A tryptophan on a β-strand, with two methionines nearby, marks the site addressed here on a DUF3788 domain-containing protein from Eubacteriales. The binder is a nanobody (VHH). All structures and binding outcomes described are computed predictions, and none comes from an experiment.

Target sequence: METWSQLDPSAAPDLETCEAYVDNPFWGELRTYLERAYDTAPVWEYSRCVPTGWNIKYRKGGRGLCTLYPMRGYFTALVVIGRRERPGADLLLPMLSEGTRRLWQDTREGMGQKWLMVDVADRESLEDVKRLIALRRAPVRY

Starting nanobody: QVQLVESGGGLVQVGGSLRLSCVVSGSLRYYLFMGWYRQAPGKRREMVADINFDGGAEYAGSVKGRFTISRDNAKKTSYLQMNNVKPEDTGVYYCRLPSTGDYWGQGTQVTVSS

Modelled complex:
Amino acid sequence: METWSQLDPSAAPDLETCEAYVDNPFWGELRTYLERAYDTAPVWEYSRCVPTGWNIKYRKGGRGLCTLYPMRGYFTALVVIGRRERPGADLLLPMLSEGTRRLWQDTREGMGQKWLMVDVADRESLEDVKRLIALRRAPVRY
Amino acid sequence: QVQLVESGGGLVQVGGSLRLSCVVSGSLRYYLFMGWYRQAPGKRREMVADINFDGGAEYAGSVKGRFTISRDNAKKTSYLQMNNVKPEDTGVYYCRLPSTGDYWGQGTQVTVSS
Repeated sequence: METWSQLDPSAAPDLETCEAYVDNPFWGELRTYLERAYDTAPVWEYSRCVPTGWNIKYRKGGRGLCTLYPMRGYFTALVVIGRRERPGADLLLPMLSEGTRRLWQDTREGMGQKWLMVDVADRESLEDVKRLIALRRAPVRY
Repeated sequence: QVQLVESGGGLVQVGGSLRLSCVVSGSLRYYLFMGWYRQAPGKRREMVADINFDGGAEYAGSVKGRFTISRDNAKKTSYLQMNNVKPEDTGVYYCRLPSTGDYWGQGTQVTVSS
């Protein structure tokens, strides 16, 4: 397959194939963290929206934690910051990296929510994503 | 460059129906929310309906039960189905796409006649 978006919507790829496509050590690191810290497992979903293709959702206790979109050489993490998460997000913002603060400023609200699409390609963005996810639900073990 | 183009506006009788369309063109990295807003003469622009990529929708109280927002993600198009229209629904209707920028269409006029 030449592009991720052209994969068969009826047959989810295995995690090994996805990891090889992303080719980024932070992909495995984040997944391992989420599965341990939240005692949860990924669920595959195919999106016909943009970004198109297979993505991985993490949920805990009926609440969405994030959605991970495979990209070549990096990945994008969607973290939703709604009305419930907003007070914690306001306190967290000064502690986030410059790149993530800029993303926050540039991301427009829809339906009273910020749907943050964080490109994860370095340690800073990875740690920021973990902090943002914690606003959705506190980790159990980390 | 991202552009939003509304169509489907016009004259409609009280109690009638009208369907508005908004087509998004250009390169978008993310296509998560779409919305419809309206502006009556002498009034501020107000939200009518919003929809996320999953189809979850919110409505202004004045249109709830009468209007339905929907989207066709493959066509990058949102729709506003207006049923049982009232004179107070008269105005210019704008589609909106909040993203890393805030994109608006040019507007389409809806006029409800008795």

Residues are numbered sequentially along each chain, not by an antibody scheme. In the starting model, the target's Trp115 is covered by Leu32 and Phe33 of the binder's CDR1 and by Asn52 and Phe53 of CDR2, while CDR3 lies against target Arg108. Each trial mutates the best design so far, called the reference.

Trial 1, L28I, leaves predicted affinity about the same, and the starting design remains the reference. Either isomer at this CDR1 position only grazes target Val50, which may explain the indifference. Binder Phe53 loses its contact with target Cys49 at no evident cost.

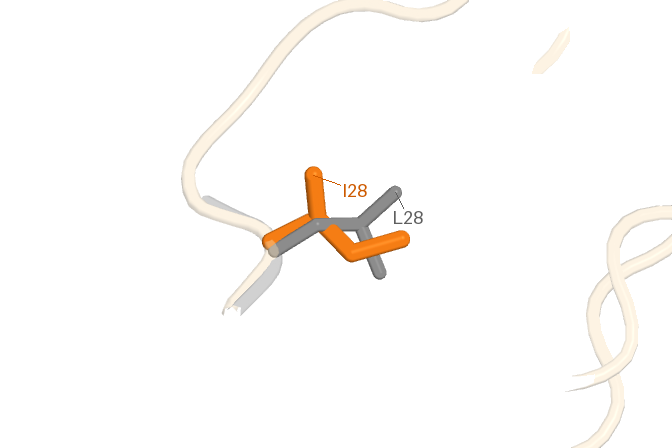
L28I, with no target residue near enough to draw; close-ups show the old side chain in gray, the new in orange and target residues in blue. Dashes in these pictures mark polar contacts in a single prediction; the text goes by what most predictions agree on, which may be fewer bonds.

Trial 2, S99A, scores far below the reference and is discarded. Ser99 in CDR3 forms a main-chain hydrogen bond with the backbone of target Arg108, and the mutant cannot be placed reliably on the target. Alanine could make the same bond, so the contacts do not explain the loss; the serine hydroxyl may help shape the loop.

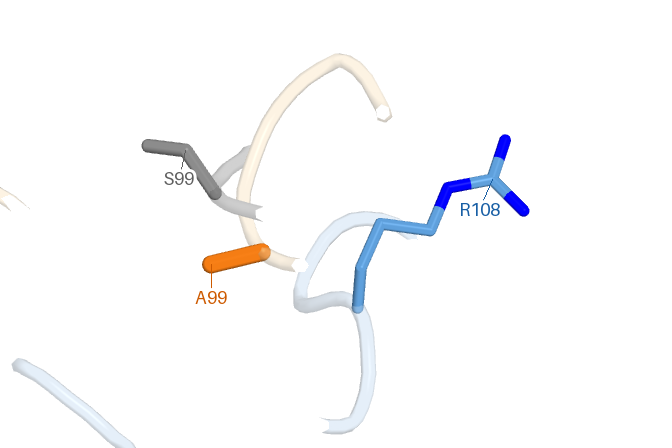
S99A laid onto the reference pose, beside target Arg108.

In trial 3, L28Y+D50H is predicted to impair binding severely and is not kept. In the reference, binder Leu28 brushes target Val50, and Asp50 of CDR2 rests against target Met111. Both mutations introduce larger rings, but without a dependable model of the complex neither can be singled out.

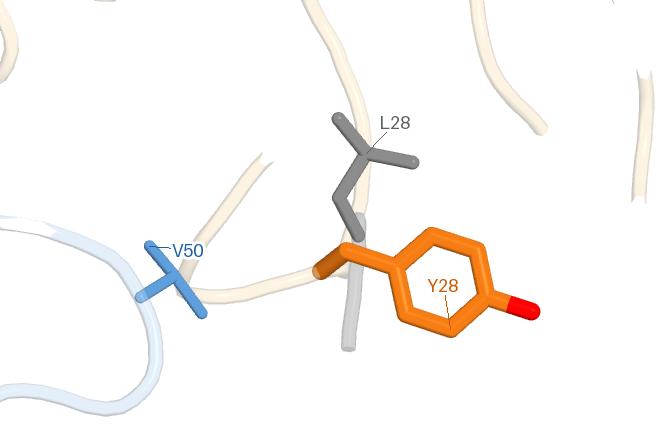
L28Y superimposed on the reference pose, near target Val50.

Trial 4, F53I, brings a predicted gain and becomes the reference. Isoleucine keeps the phenylalanine's contacts with target Cys49 and Trp115, suggesting that an aliphatic chain fits this hydrophobic patch more comfortably than a rigid ring. The gain comes even though binder Asp54 now lies near the similarly charged target Glu45.

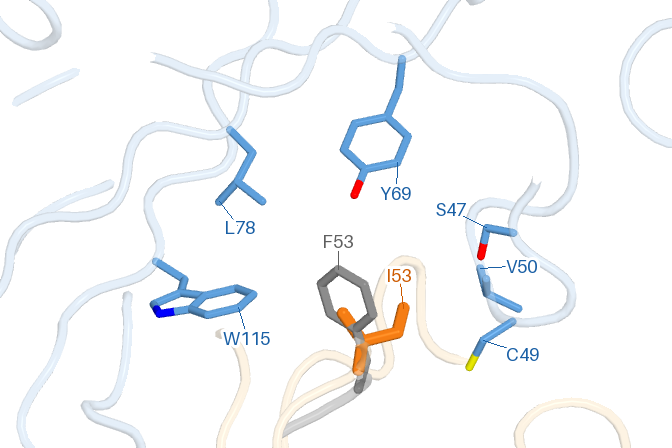
F53I among target Cys49, Val50, Tyr69, Leu78 and Trp115.

With D54V in trial 5, predicted affinity decreases sharply, and the aspartate stays. Valine removes the negative charge near target Glu45, yet no convincing binding mode emerges. Asp54 precedes a pair of glycines in CDR2 and may support a turn, a role that could outweigh any repulsion.

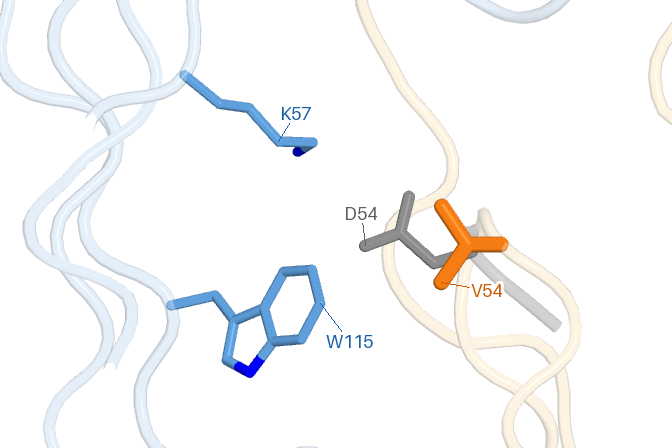
D54V laid onto the reference pose, with target Lys57 and Trp115.

Trial 6, R29I+D50P, gives a large predicted loss and is set aside. Arg29 of CDR1 forms a hydrogen bond to target Tyr74 and a salt bridge with target Asp119, which an isoleucine side chain cannot do. Proline may also distort the binder's backbone where Asp50 meets target Met111. The mutant's placement is uncertain, and either change could be responsible.

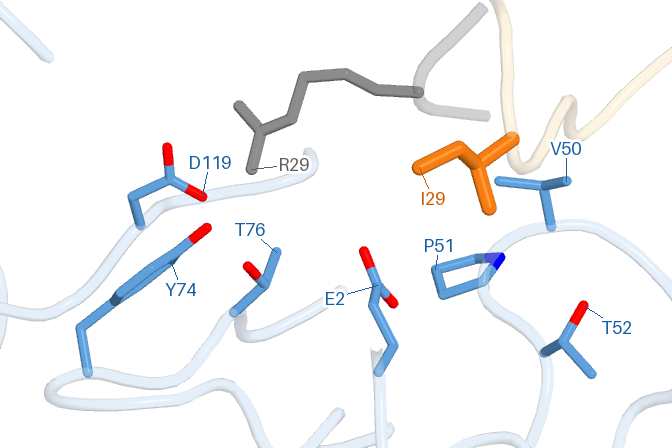
R29I on the reference pose, with target residues including Pro51, Tyr74, Thr76 and Asp119.

D54I, in trial 7, also scores far below the reference and is dropped. Like valine, isoleucine removes the charge near target Glu45 and yields no reliable complex. Both are hydrophobic and β-branched, so their agreement is consistent with a CDR2 turn that accommodates such residues poorly.

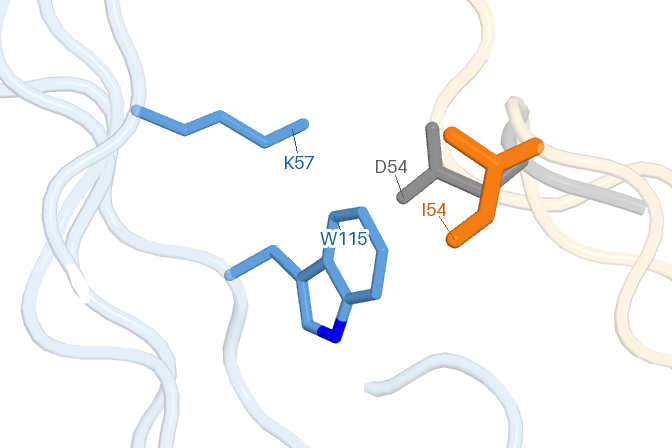
D54I overlaid on the reference pose, with target Lys57 and Trp115.

Trial 8, I53M+T100I, is predicted to improve binding, and both mutations enter the reference. Binder Met53 still lies against target Cys49 and Trp115, now with a more flexible chain. In CDR3, Thr100 scarcely reaches target Asp106, whereas Ile100 settles against target Thr107. Binder Asp54 is no longer close to target Glu45, and binder Tyr31 loses a contact with target Cys49. Added packing and reduced repulsion may both help, but the two mutations cannot be credited separately.

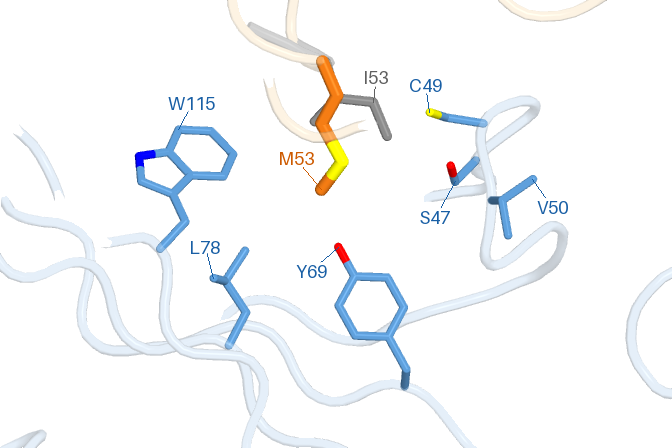
I53M with target Cys49, Val50, Tyr69, Leu78 and Trp115.

In trial 9, F33Y+I51Q is predicted to diminish binding greatly, so the reference stands. Binder Phe33 sits against target Gly110, Met111 and Trp115. Tyrosine exchanges the Met111 contact for one with target Glu109 and adds hydrogen bonds to the backbone of target Arg108 and Gly110. Binder position 51 only skims Met111 with either residue, while binder Tyr31 gains packing with target Cys49 and a backbone bond to target Val50.

CDR3, however, loses the backbone bond from Ser99 to target Arg108, along with the packing of Pro98 on target Glu109 and of Ile100 on target Thr107. The new hydroxyl may compete with CDR3 for this loop, although Gln51 could instead unsettle the nanobody itself. New hydrogen bonds have to be weighed against the contacts that disappear.

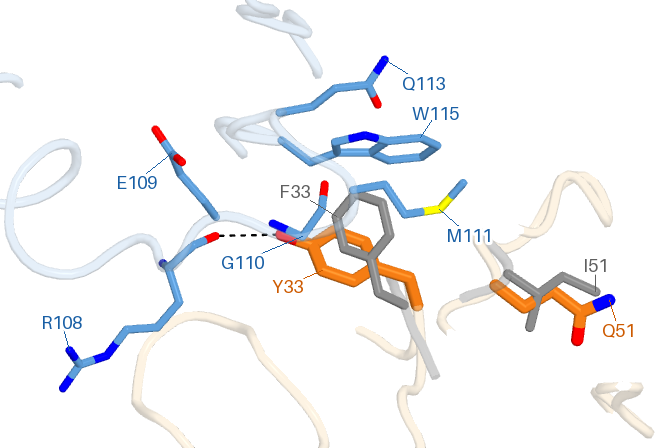
F33Y+I51Q beside target Arg108 to Met111, Gln113 and Trp115.

Trial 10, I51W, produces a steep predicted loss and is not retained. Ile51 of CDR2 has only marginal contact with target Met111, and the mutant has no trustworthy pose. The interface offers little explanation; a bulky indole may disrupt the packing that supports CDR2.

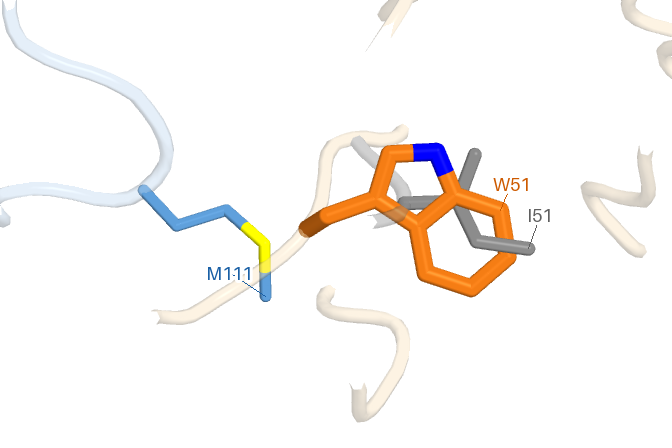
I51W laid onto the reference pose, near target Met111.

Y30V+R96F, in trial 11, scores far below the reference and is rejected. Tyr30 of CDR1 covers target Pro51 and Met117, a surface that valine is probably too short to span. Phenylalanine removes the positive charge of binder Arg96 from the vicinity of target Arg108, but no benefit is apparent. The complex is too uncertain to apportion the loss.

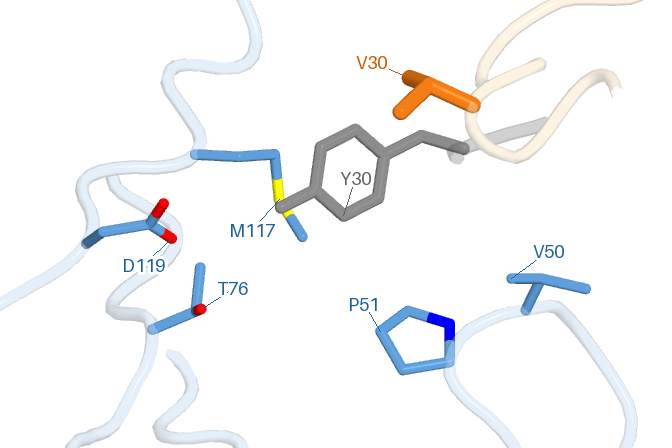
Y30V on the reference pose, with target Val50, Pro51, Thr76, Met117 and Asp119.

Trial 12, L32I+I51M, scores about level with the reference, which is unchanged. Binder Ile32 preserves leucine's contacts with target Trp115 and Met117, and binder Met51 remains at the fringe of target Met111. Binder Asp54 gains a contact with Trp115 to no clear effect. Both mutated positions appear to tolerate hydrophobic residues of similar size.

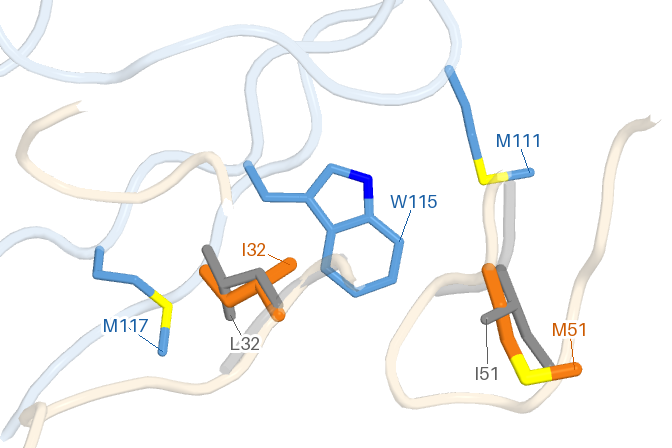
L32I+I51M with target Met111, Trp115 and Met117.

Predicted affinity decreases steeply with F33N+N52I in trial 13, and neither mutation is kept. Binder Phe33 and Asn52 both lie against target Met111 and Trp115, with Phe33 also meeting target Gly110. The mutant finds no well-defined position. Loss of the aromatic surface is a plausible cause, though a branched residue at position 52 may also fit poorly.

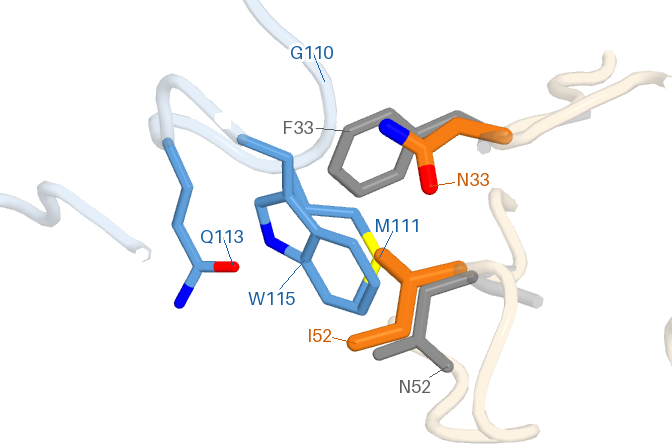
F33N+N52I superimposed on the reference pose, with target Gly110, Met111, Gln113 and Trp115.

Trial 14, I100K, makes no appreciable difference to predicted binding, so Ile100 remains. This CDR3 side chain trades packing against target Thr107 for packing against target Asp106, with no salt bridge modelled despite the opposite charges. One contact seems to substitute for the other.

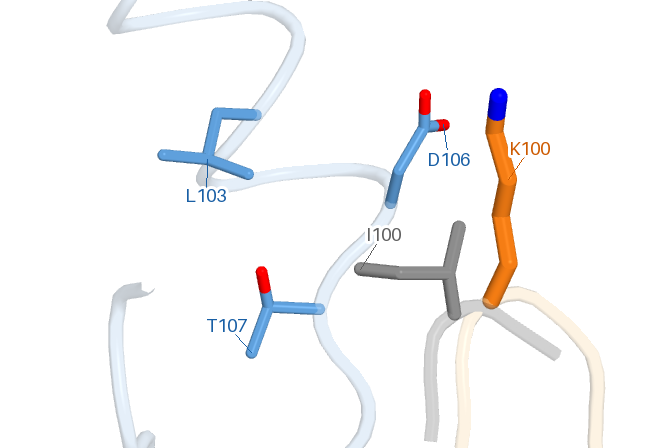
I100K beside target Leu103, Asp106 and Thr107.

In trial 15, Y31L+D102E is predicted to boost binding and becomes the reference. Where Tyr31 of CDR1 rests on target Val50, leucine meets both Cys49 and Val50 and forms a backbone hydrogen bond with the latter. In CDR3, Glu102 keeps the aspartate's packing against target Arg108 but not its salt bridge, and binder Met53 loses contact with Cys49. The smaller leucine may let the two backbones approach, although its contribution is not isolated.

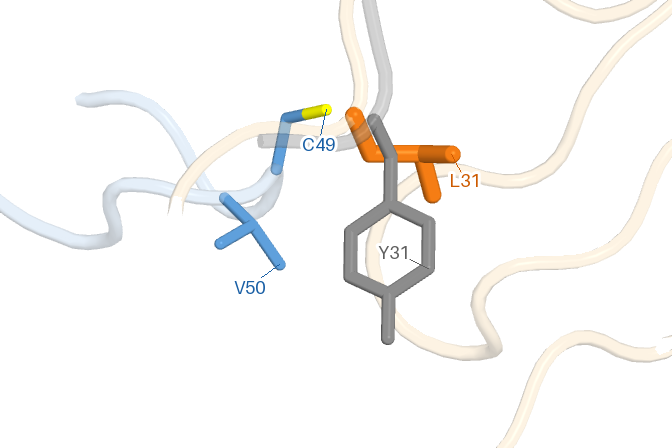
Y31L with target Cys49 and Val50.

Trial 16, Y30D, causes a large predicted loss and is not adopted. Binder Tyr30 spans target Pro51, Thr76 and Met117, whereas aspartate holds no consistent contact. Binder Leu31 also parts from target Val50, binder Leu32 from target Met117, and binder Arg96 loses a hydrogen bond to the backbone of target Glu109. Binder Met53 regains target Cys49. A short, charged side chain probably suits this largely nonpolar patch poorly, and the wider losses suggest that the tyrosine helps seat the whole nanobody.

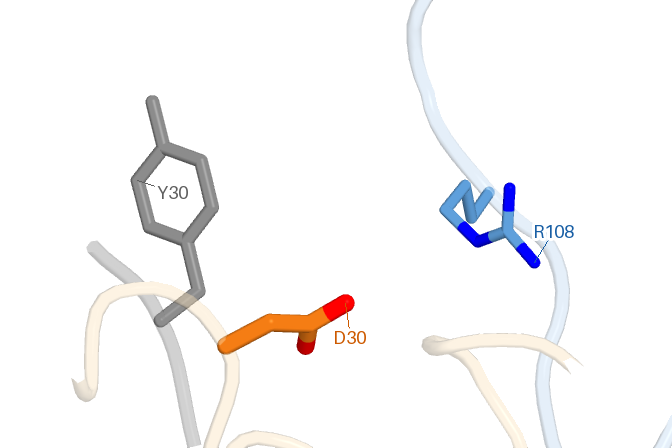
Y30D, with the earlier binder laid onto the new pose and target Arg108 drawn.

The best design is that of trial 15, which carries Y31L+F53M+T100I+D102E relative to the start. It scores far above the starting nanobody, and its interface is modelled with confidence.

Final nanobody: QVQLVESGGGLVQVGGSLRLSCVVSGSLRYLLFMGWYRQAPGKRREMVADINMDGGAEYAGSVKGRFTISRDNAKKTSYLQMNNVKPEDTGVYYCRLPSIGEYWGQGTQVTVSS

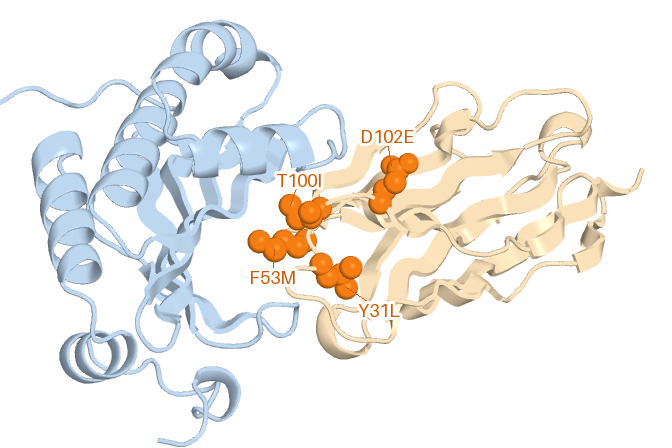
The final complex, with the target in pale blue, the binder in pale orange and side chains that differ from the start as orange spheres.

The predictions favor a binder that covers target Trp115, Met111 and Met117 with hydrophobic side chains: tyrosine at position 30, leucine or isoleucine at 32, phenylalanine at 33, and methionine or isoleucine in preference to phenylalanine at 53. On one flank, binder Arg29 pairs with target Tyr74 and Asp119, and binder Leu31 packs on target Val50 and bonds to its backbone. On the other, CDR3 follows target Asp106 to Glu109, with hydrogen bonds to the target backbone from Arg96, Ser99 and Gly101, and packing from Pro98, Glu102 and either isoleucine or lysine at 100.

The predictions disfavor aspartate at binder position 30, tryptophan at 51, β-branched hydrophobic residues at 54 and alanine at 99. Replacing binder Arg29, Phe33, Asp50, Asn52 or Arg96 also looks risky, though that evidence comes only from paired mutations. Overall, they favor refining hydrophobic fit around the central patch while preserving the residues that appear to hold the loops in shape.